Shaping an antibody Fv against a Cutaneotrichosporon ABM domain protein

The target is an ABM domain-containing protein from Cutaneotrichosporon, possibly just one domain of it. The site is a helical surface that mixes charged and hydrophobic side chains.

Target sequence: MSFYVIASMRAVSAQAADELAVLFTACREHAEKHEPGTLQYQPVRDMQDPLKFKVFEQYAGPEAVAAHTKTDVYRALGRAGKTLFEGGSKGITIERFQAVDAKGKL

Starting antibody Fv: VH: EVQLQQSGPELEKPGASVKISCKASGYDFTGSSMNWVKQSNGKSLEWIGNIYTDDGETSYNQKFKGRATLTVDKSSSTAYMQLKSLTSEDSAVYYCARGKFYSPGLDYWGQGTTLTVSS VL: DIQMTQSPASLSASVGETVTITCRASKNVYLFLAWYQQKQGKSPQLLVYNAFFLAEGVPSRFSGSGSGTQFSLKINSLQPEDFGSYYCQHGRFDKYTFGGGTKLEIK

The predicted pose of the binder on its target:
Amino acid sequence: MSFYVIASMRAVSAQAADELAVLFTACREHAEKHEPGTLQYQPVRDMQDPLKFKVFEQYAGPEAVAAHTKTDVYRALGRAGKTLFEGGSKGITIERFQAVDAKGKL
Amino acid sequence: EVQLQQSGPELEKPGASVKISCKASGYDFTGSSMNWVKQSNGKSLEWIGNIYTDDGETSYNQKFKGRATLTVDKSSSTAYMQLKSLTSEDSAVYYCARGKFYSPGLDYWGQGTTLTVSS
Amino acid sequence: DIQMTQSPASLSASVGETVTITCRASKNVYLFLAWYQQKQGKSPQLLVYNAFFLAEGVPSRFSGSGSGTQFSLKINSLQPEDFGSYYCQHGRFDKYTFGGGTKLEIK
């Protein structure tokens, strides 16, 4: 059963946002080529505030999340957040969801 | 103004150890990484390793693992590279260079420290 | 480890010419590639990071391009101060490897 993650953060500057975009692109490419359990990894920028980012993520299961978090691109993004995110490492918000089925069950 | 000031030239014998310092000023020392680079004969550049100045985590080029040790002293904003078991192959110029946590851009470099290893 | 193959190893050119230096990575480094210039007797200076961002103070006649495993540094309308050595470097995360360098000499 797949589940979804939305990660939200804000860059400290326009330059930081551009550098984050490079990192997010690398994460998406890695997921597409090497992470079969990462079903979706879509970084996006807010259309009104170019410093605001979200990442829409979908995983096949907990083992897919574990595989994703062991990647070198994920680790690089975690380190980048210390200086590129407003609020540093604590500036990221992570929300987790499961699909709503026809019966409203998990 | 960002500056990286390295310790002076070193002359050593084979089998000895050396410790080179790199004092940083003009920026938040703990917001970056410090990298060490060897340059042989004014040509080849080799990355030795880096250290994250906030938590002291290190990464090394496999060629130098076990011989090179990178440390930092946050209170003096100084990074150190120790190189053990010296041979004449270690004769080179050694640079410290500031890096970001996530990108290859080494945007500020020290002046270099010349190491000569001879019997 | 990721190997970097830089070409050419040396290049002669005249002031006003346009030159291109290439760098190939043995594995995908995405956009995590930098270019450096080093003049005789000086420390390297960053020219380009993340494949195409110019470092502060670098003239617009320099440009970087490429992604993945193939990268180029282009220098339009060479000036006398552009002669020296050039190095590419991947920095996929916390591991870095330099290319072998390109010596750019006046013709």

The site draws on the stretches from Gln15 to His34 and from Asp72 to Leu84. Binder residues carry H: or L: for the heavy or light chain, numbered sequentially along each, and unprefixed residues belong to the target. Each trial makes one replacement in the template, the best design so far. All structures and outcomes here are computed, and none is measured.

How does L:leucine 31 to lysine compare with the template in affinity? It is predicted to outperform it by far, and becomes the new template. The leucine rests against Val22, whereas the lysine only grazes it, so the contacts do not explain the gain.

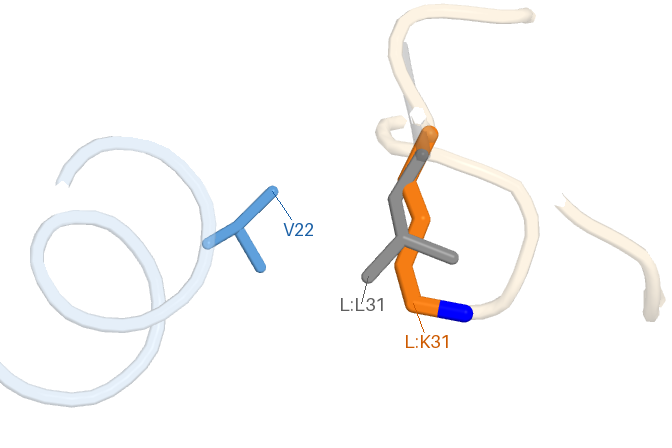
L:leucine 31 to lysine beside Val22, with the old side chain gray, the new one orange and target residues blue. Dashes in these pictures mark polar contacts in a single prediction; the text goes by what most predictions agree on, which may be fewer bonds.

Is H:lysine 100 to glutamate a downgrade? Yes, a large predicted one. H:Lys100, in CDR-H3, forms a salt bridge with Glu19, and the variant has no reliably modelled pose. Turning an attractive pair into facing negative charges is the likely cause.

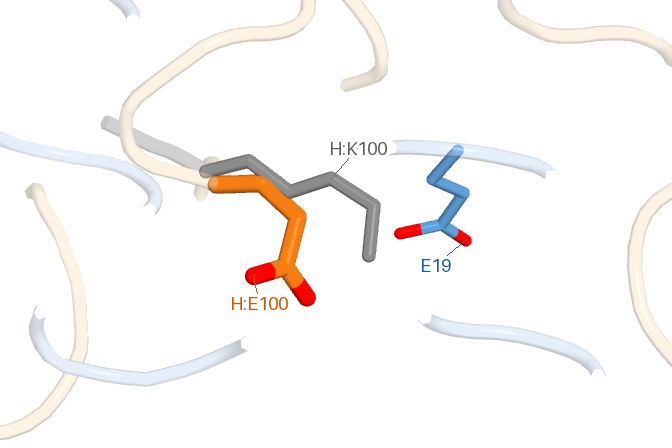
H:lysine 100 to glutamate, shown with Glu19.

Does L:tyrosine 30 to arginine make the binder stick better? No, predicted binding is much worse. The CDR-L1 tyrosine lies against Ala26 and Glu29, while the arginine variant cannot be placed with confidence. A flexible, charged chain may be a poor substitute for a flat ring here.

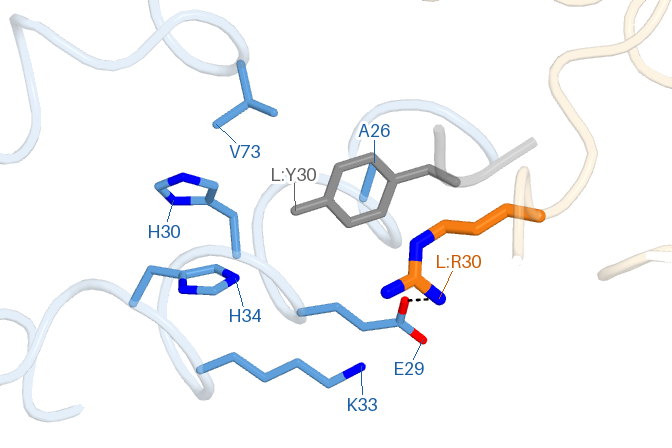
L:tyrosine 30 to arginine, with Ala26, Glu29, His30 and Lys33.

True or false: H:aspartate 54 to tyrosine favors binding? False; it is predicted to disfavor it. The CDR-H2 aspartate pairs with Lys82, but the neutral tyrosine finds no lasting contact, and H:Phe101 also loses touch with Lys82. The negative charge seems to be what this position contributes.

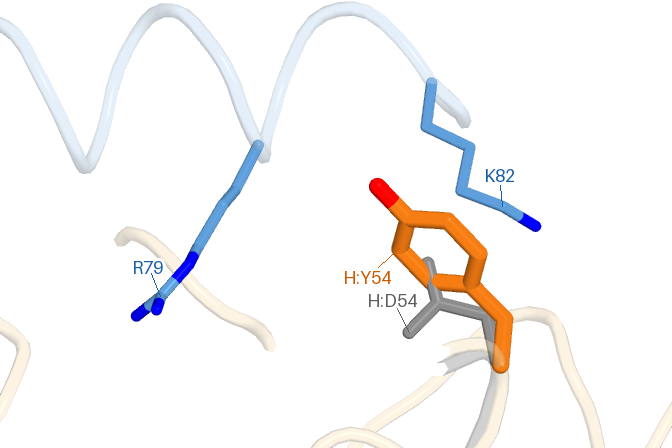
H:aspartate 54 to tyrosine, near Arg79 and Lys82.

Should L:tyrosine 49 to asparagine keep, gain or lose binding? It is expected to lose a great deal. This framework tyrosine hydrogen-bonds to Gln15 and Glu19 and leans on the latter, and the variant yields no dependable pose. Asparagine can form hydrogen bonds too, but is probably too short to reach.

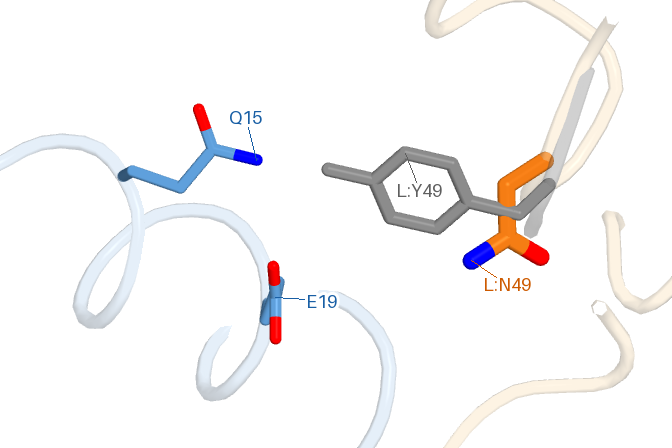
L:tyrosine 49 to asparagine, with Gln15 and Glu19.

How does L:phenylalanine 53 to methionine measure up? It outperforms the template in predicted affinity and takes its place. The CDR-L2 phenylalanine sits against Asp18, Glu19 and Val22, and methionine keeps the acidic pair while leaving Val22. A pliable chain may fit there more comfortably, though no new contact accounts for the gain.

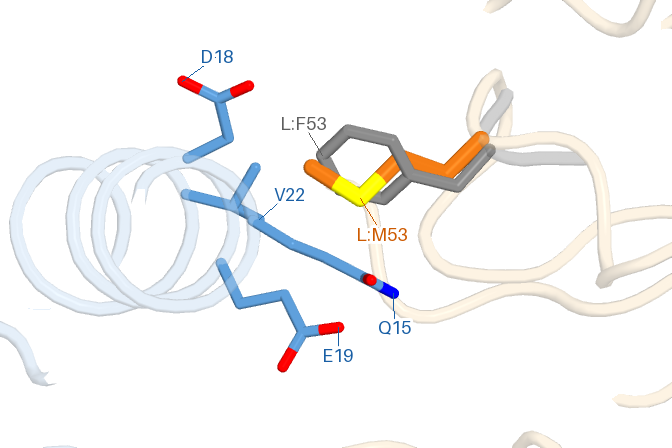
L:phenylalanine 53 to methionine, with Asp18, Glu19 and Val22.

Would H:glycine 31 to glutamine be a step down? No, it is modelled as essentially a lateral move, and the template stays. The CDR-H1 glycine hardly reaches Thr83, whereas glutamine settles against it, and H:Tyr102 picks up Ala76. The added contact apparently counts for little.

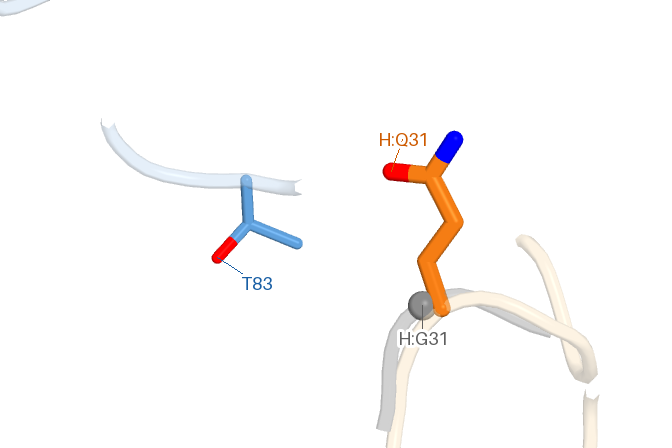
H:glycine 31 to glutamine, beside Thr83.

With L:Met53 now in the template, does L:tyrosine 30 to arginine improve binding? No, it makes predicted binding far worse. Arginine forms a salt bridge with Glu29, but gives up Ala26 and comes close to the like-charged Lys33. Elsewhere, L:Phe32 loses Leu23, L:Phe52 loses Val22, and the L:Arg92 bridge to Asp72 breaks. The new charge pair seems a poor trade for the ring's packing.

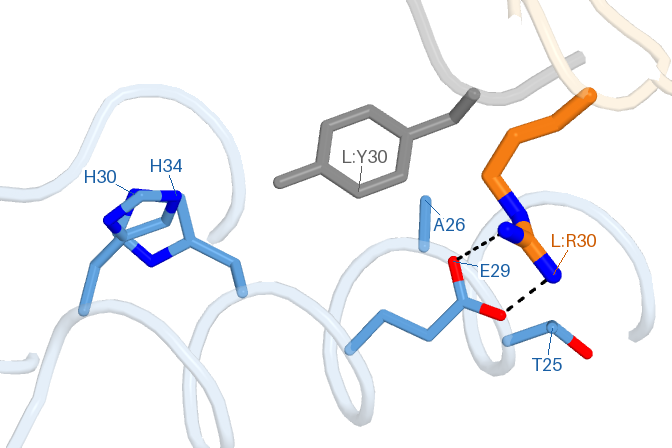
L:tyrosine 30 to arginine, with Ala26, Glu29, His30 and His34.

True or false: L:tyrosine 30 to lysine helps binding? False; it is predicted to harm it severely. Lysine keeps the tyrosine's contact with Glu29 but not Ala26, and forms no salt bridge. L:Phe32 again parts from Leu23 and L:Arg92 from Asp72, suggesting that the tyrosine helps seat its light-chain neighbors.

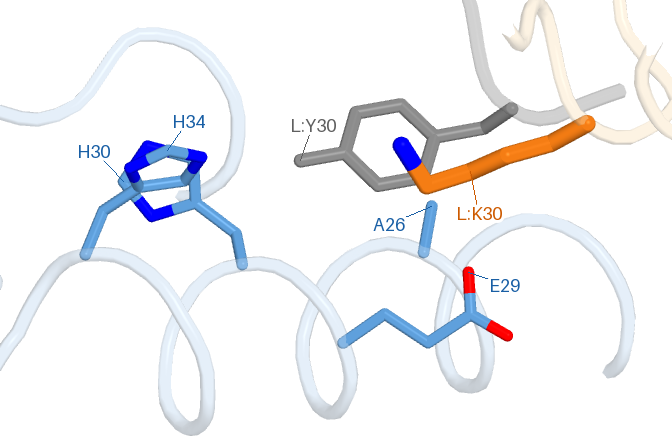
L:tyrosine 30 to lysine, with Ala26, Glu29, His30 and His34.

Is L:phenylalanine 93 to glycine likely to keep, gain or lose binding? It is expected to gain, and is carried forward. The CDR-L3 phenylalanine covers Asp72, Val73 and Ala76, while glycine merely brushes Asp72. However, H:Tyr102 now reaches Ala76 and L:Arg92 nestles against Asp72. Removing the ring may let the surrounding loops settle closer.

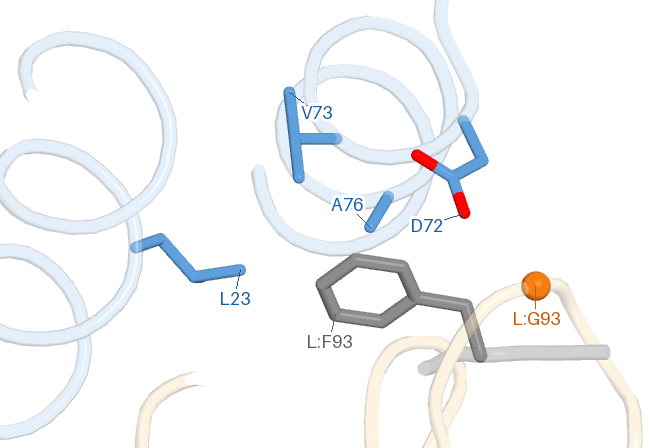
L:phenylalanine 93 to glycine, with Asp72, Val73 and Ala76.

Where does L:tyrosine 30 to methionine stand against the template? It falls short in predicted affinity. The tyrosine now touches Ala26, Glu29, His30 and Val73, and methionine reaches them all. L:Asn28 gains a hydrogen bond to Glu29, while H:Asp55 loses its bridge to Arg79. A long nonpolar chain seems to imitate the ring only in part.

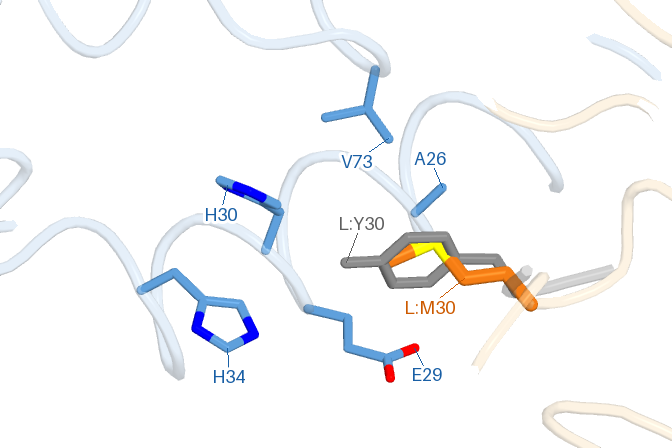
L:tyrosine 30 to methionine, with Ala26, Glu29, His30 and Val73.

Does L:phenylalanine 52 to tyrosine count as a downgrade? No, the prediction is about level, and the template is unchanged. The CDR-L2 phenylalanine rests on Val22, which tyrosine only skims. That contact appears to bear little of the load.

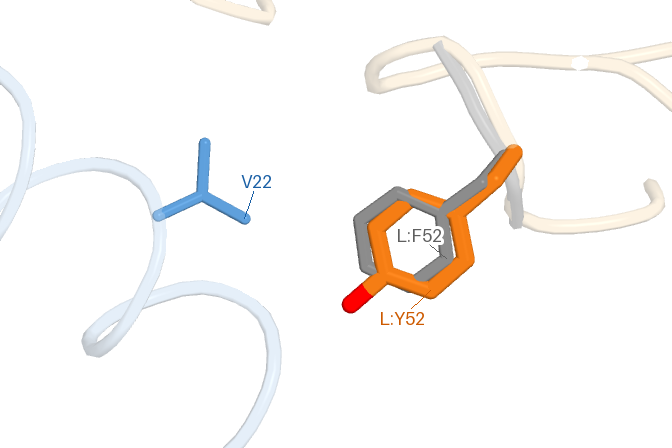
L:phenylalanine 52 to tyrosine, beside Val22.

Does H:glutamate 57 to proline tighten the hold? No, predicted binding stays roughly where it was, so the glutamate remains. Its salt bridge with Arg79 disappears, and proline makes no stable contact. H:Asp55 also loses its bridge to Arg79, and H:Tyr102 its packing against Glu19. New hydrogen bonds to Arg79, from H:Tyr52 and through a backbone contact with H:Phe101, may compensate.

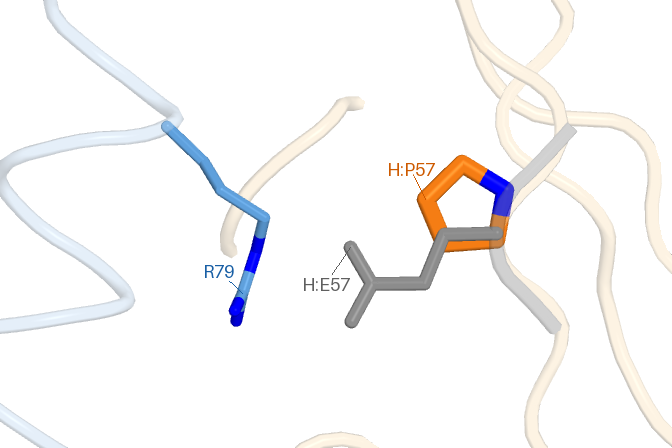
H:glutamate 57 to proline, beside Arg79.

True or false: H:glycine 31 to tryptophan strengthens binding? False; predicted binding is essentially unaffected, and the template stands. Where glycine scarcely meets Thr83, tryptophan lies against both it and Lys82, although H:Asp55 loses its bridge to Lys82. As with glutamine, there seems to be room here but little reward for filling it.

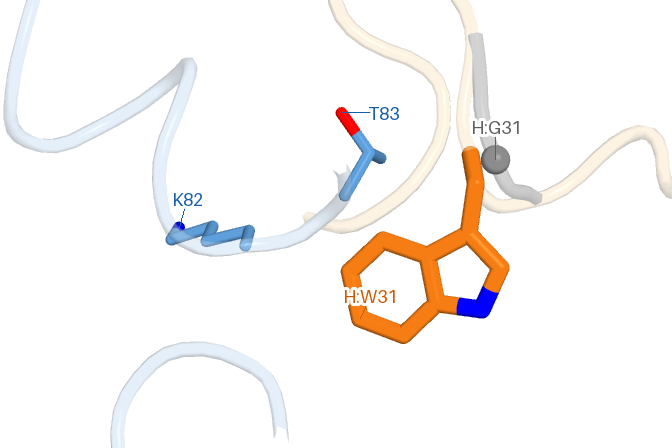
H:glycine 31 to tryptophan, with Lys82 and Thr83.

Will L:tyrosine 49 to arginine keep, gain or lose binding? It is expected to keep it, without displacing the template. Arginine drops the tyrosine's hydrogen bond to Gln15, but still lies against Glu19 and forms a salt bridge with it. H:Lys100 loses its own bridge to Glu19, and H:Tyr102 its packing there, so this looks like an exchange of partners. Unlike asparagine, arginine presumably has the length to stand in for tyrosine.

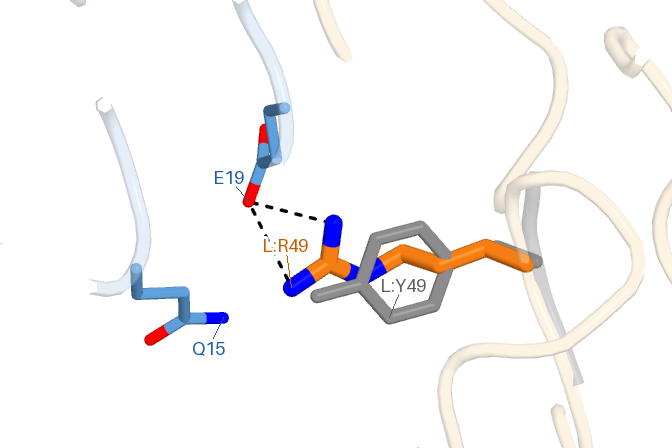
L:tyrosine 49 to arginine, with Gln15 and Glu19.

How does L:tyrosine 30 to valine compare? Its predicted affinity falls far short of the template's. Valine retains Ala26 but misses Glu29, His30 and Val73. Across the interface, H:Asp55 loses its bridge to Lys82, and H:Phe101 leaves Lys82 and Thr83. Being hydrophobic is apparently not enough without the size to span this patch.

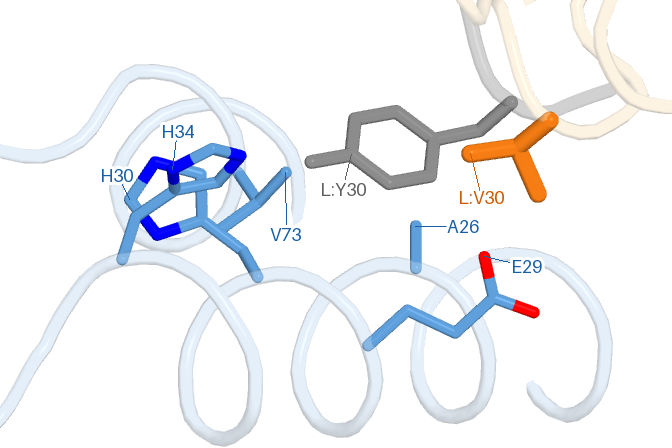
L:tyrosine 30 to valine, with Ala26, Glu29, His30 and Val73.

Is H:aspartate 54 to threonine a step backward? Yes, it is a predicted downgrade. The salt bridge with Lys82 goes, and threonine forms no persistent contact. H:Asp55 also loses its bridge to Arg79, and L:Tyr30 slips off His30. Since both a small and a large neutral residue do worse, the missing charge is the likeliest explanation.

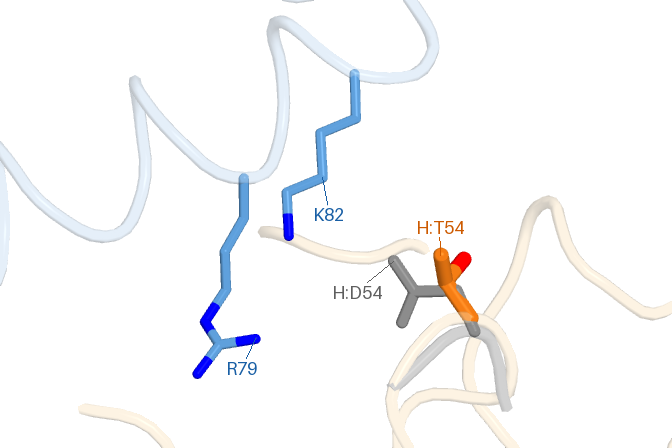
H:aspartate 54 to threonine, near Arg79 and Lys82.

The best design overall carries L:Lys31, L:Met53 and L:Gly93. It is predicted to bind far better than the starting antibody, with a confidently modelled interface.

Final antibody Fv: VH: EVQLQQSGPELEKPGASVKISCKASGYDFTGSSMNWVKQSNGKSLEWIGNIYTDDGETSYNQKFKGRATLTVDKSSSTAYMQLKSLTSEDSAVYYCARGKFYSPGLDYWGQGTTLTVSS VL: DIQMTQSPASLSASVGETVTITCRASKNVYKFLAWYQQKQGKSPQLLVYNAFMLAEGVPSRFSGSGSGTQFSLKINSLQPEDFGSYYCQHGRGDKYTFGGGTKLEIK

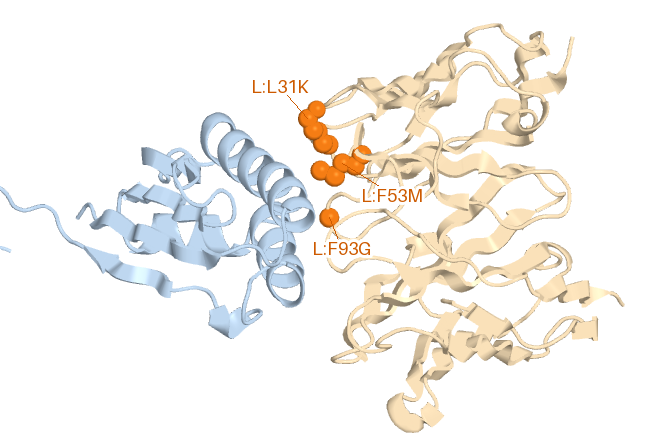
The whole final complex, with the target pale blue, the binder pale orange and side chains that differ from the start as orange spheres.

What does this target want from a binder? The predictions favor a positive H:Lys100 facing Glu19 and a negative H:Asp54 facing Lys82. They favor tyrosine at L:30, spanning Ala26, Glu29, His30 and Val73, and a long side chain at L:49, tyrosine or arginine, that reaches Glu19. H:Phe101, H:Tyr102 and L:Phe32 supply further aromatic packing, and H:Asp55 and L:Arg92 further salt bridges, though no trial replaces them.

More contact is not always better: the predictions prefer lysine to leucine at L:31, and methionine and glycine to the phenylalanines at L:53 and L:93. H:31, H:57 and L:52 tolerate the replacements tried. The choices to avoid are an acid at H:100, a neutral residue at H:54, a short side chain at L:49, and giving up the ring at L:30, especially for a positive or small residue.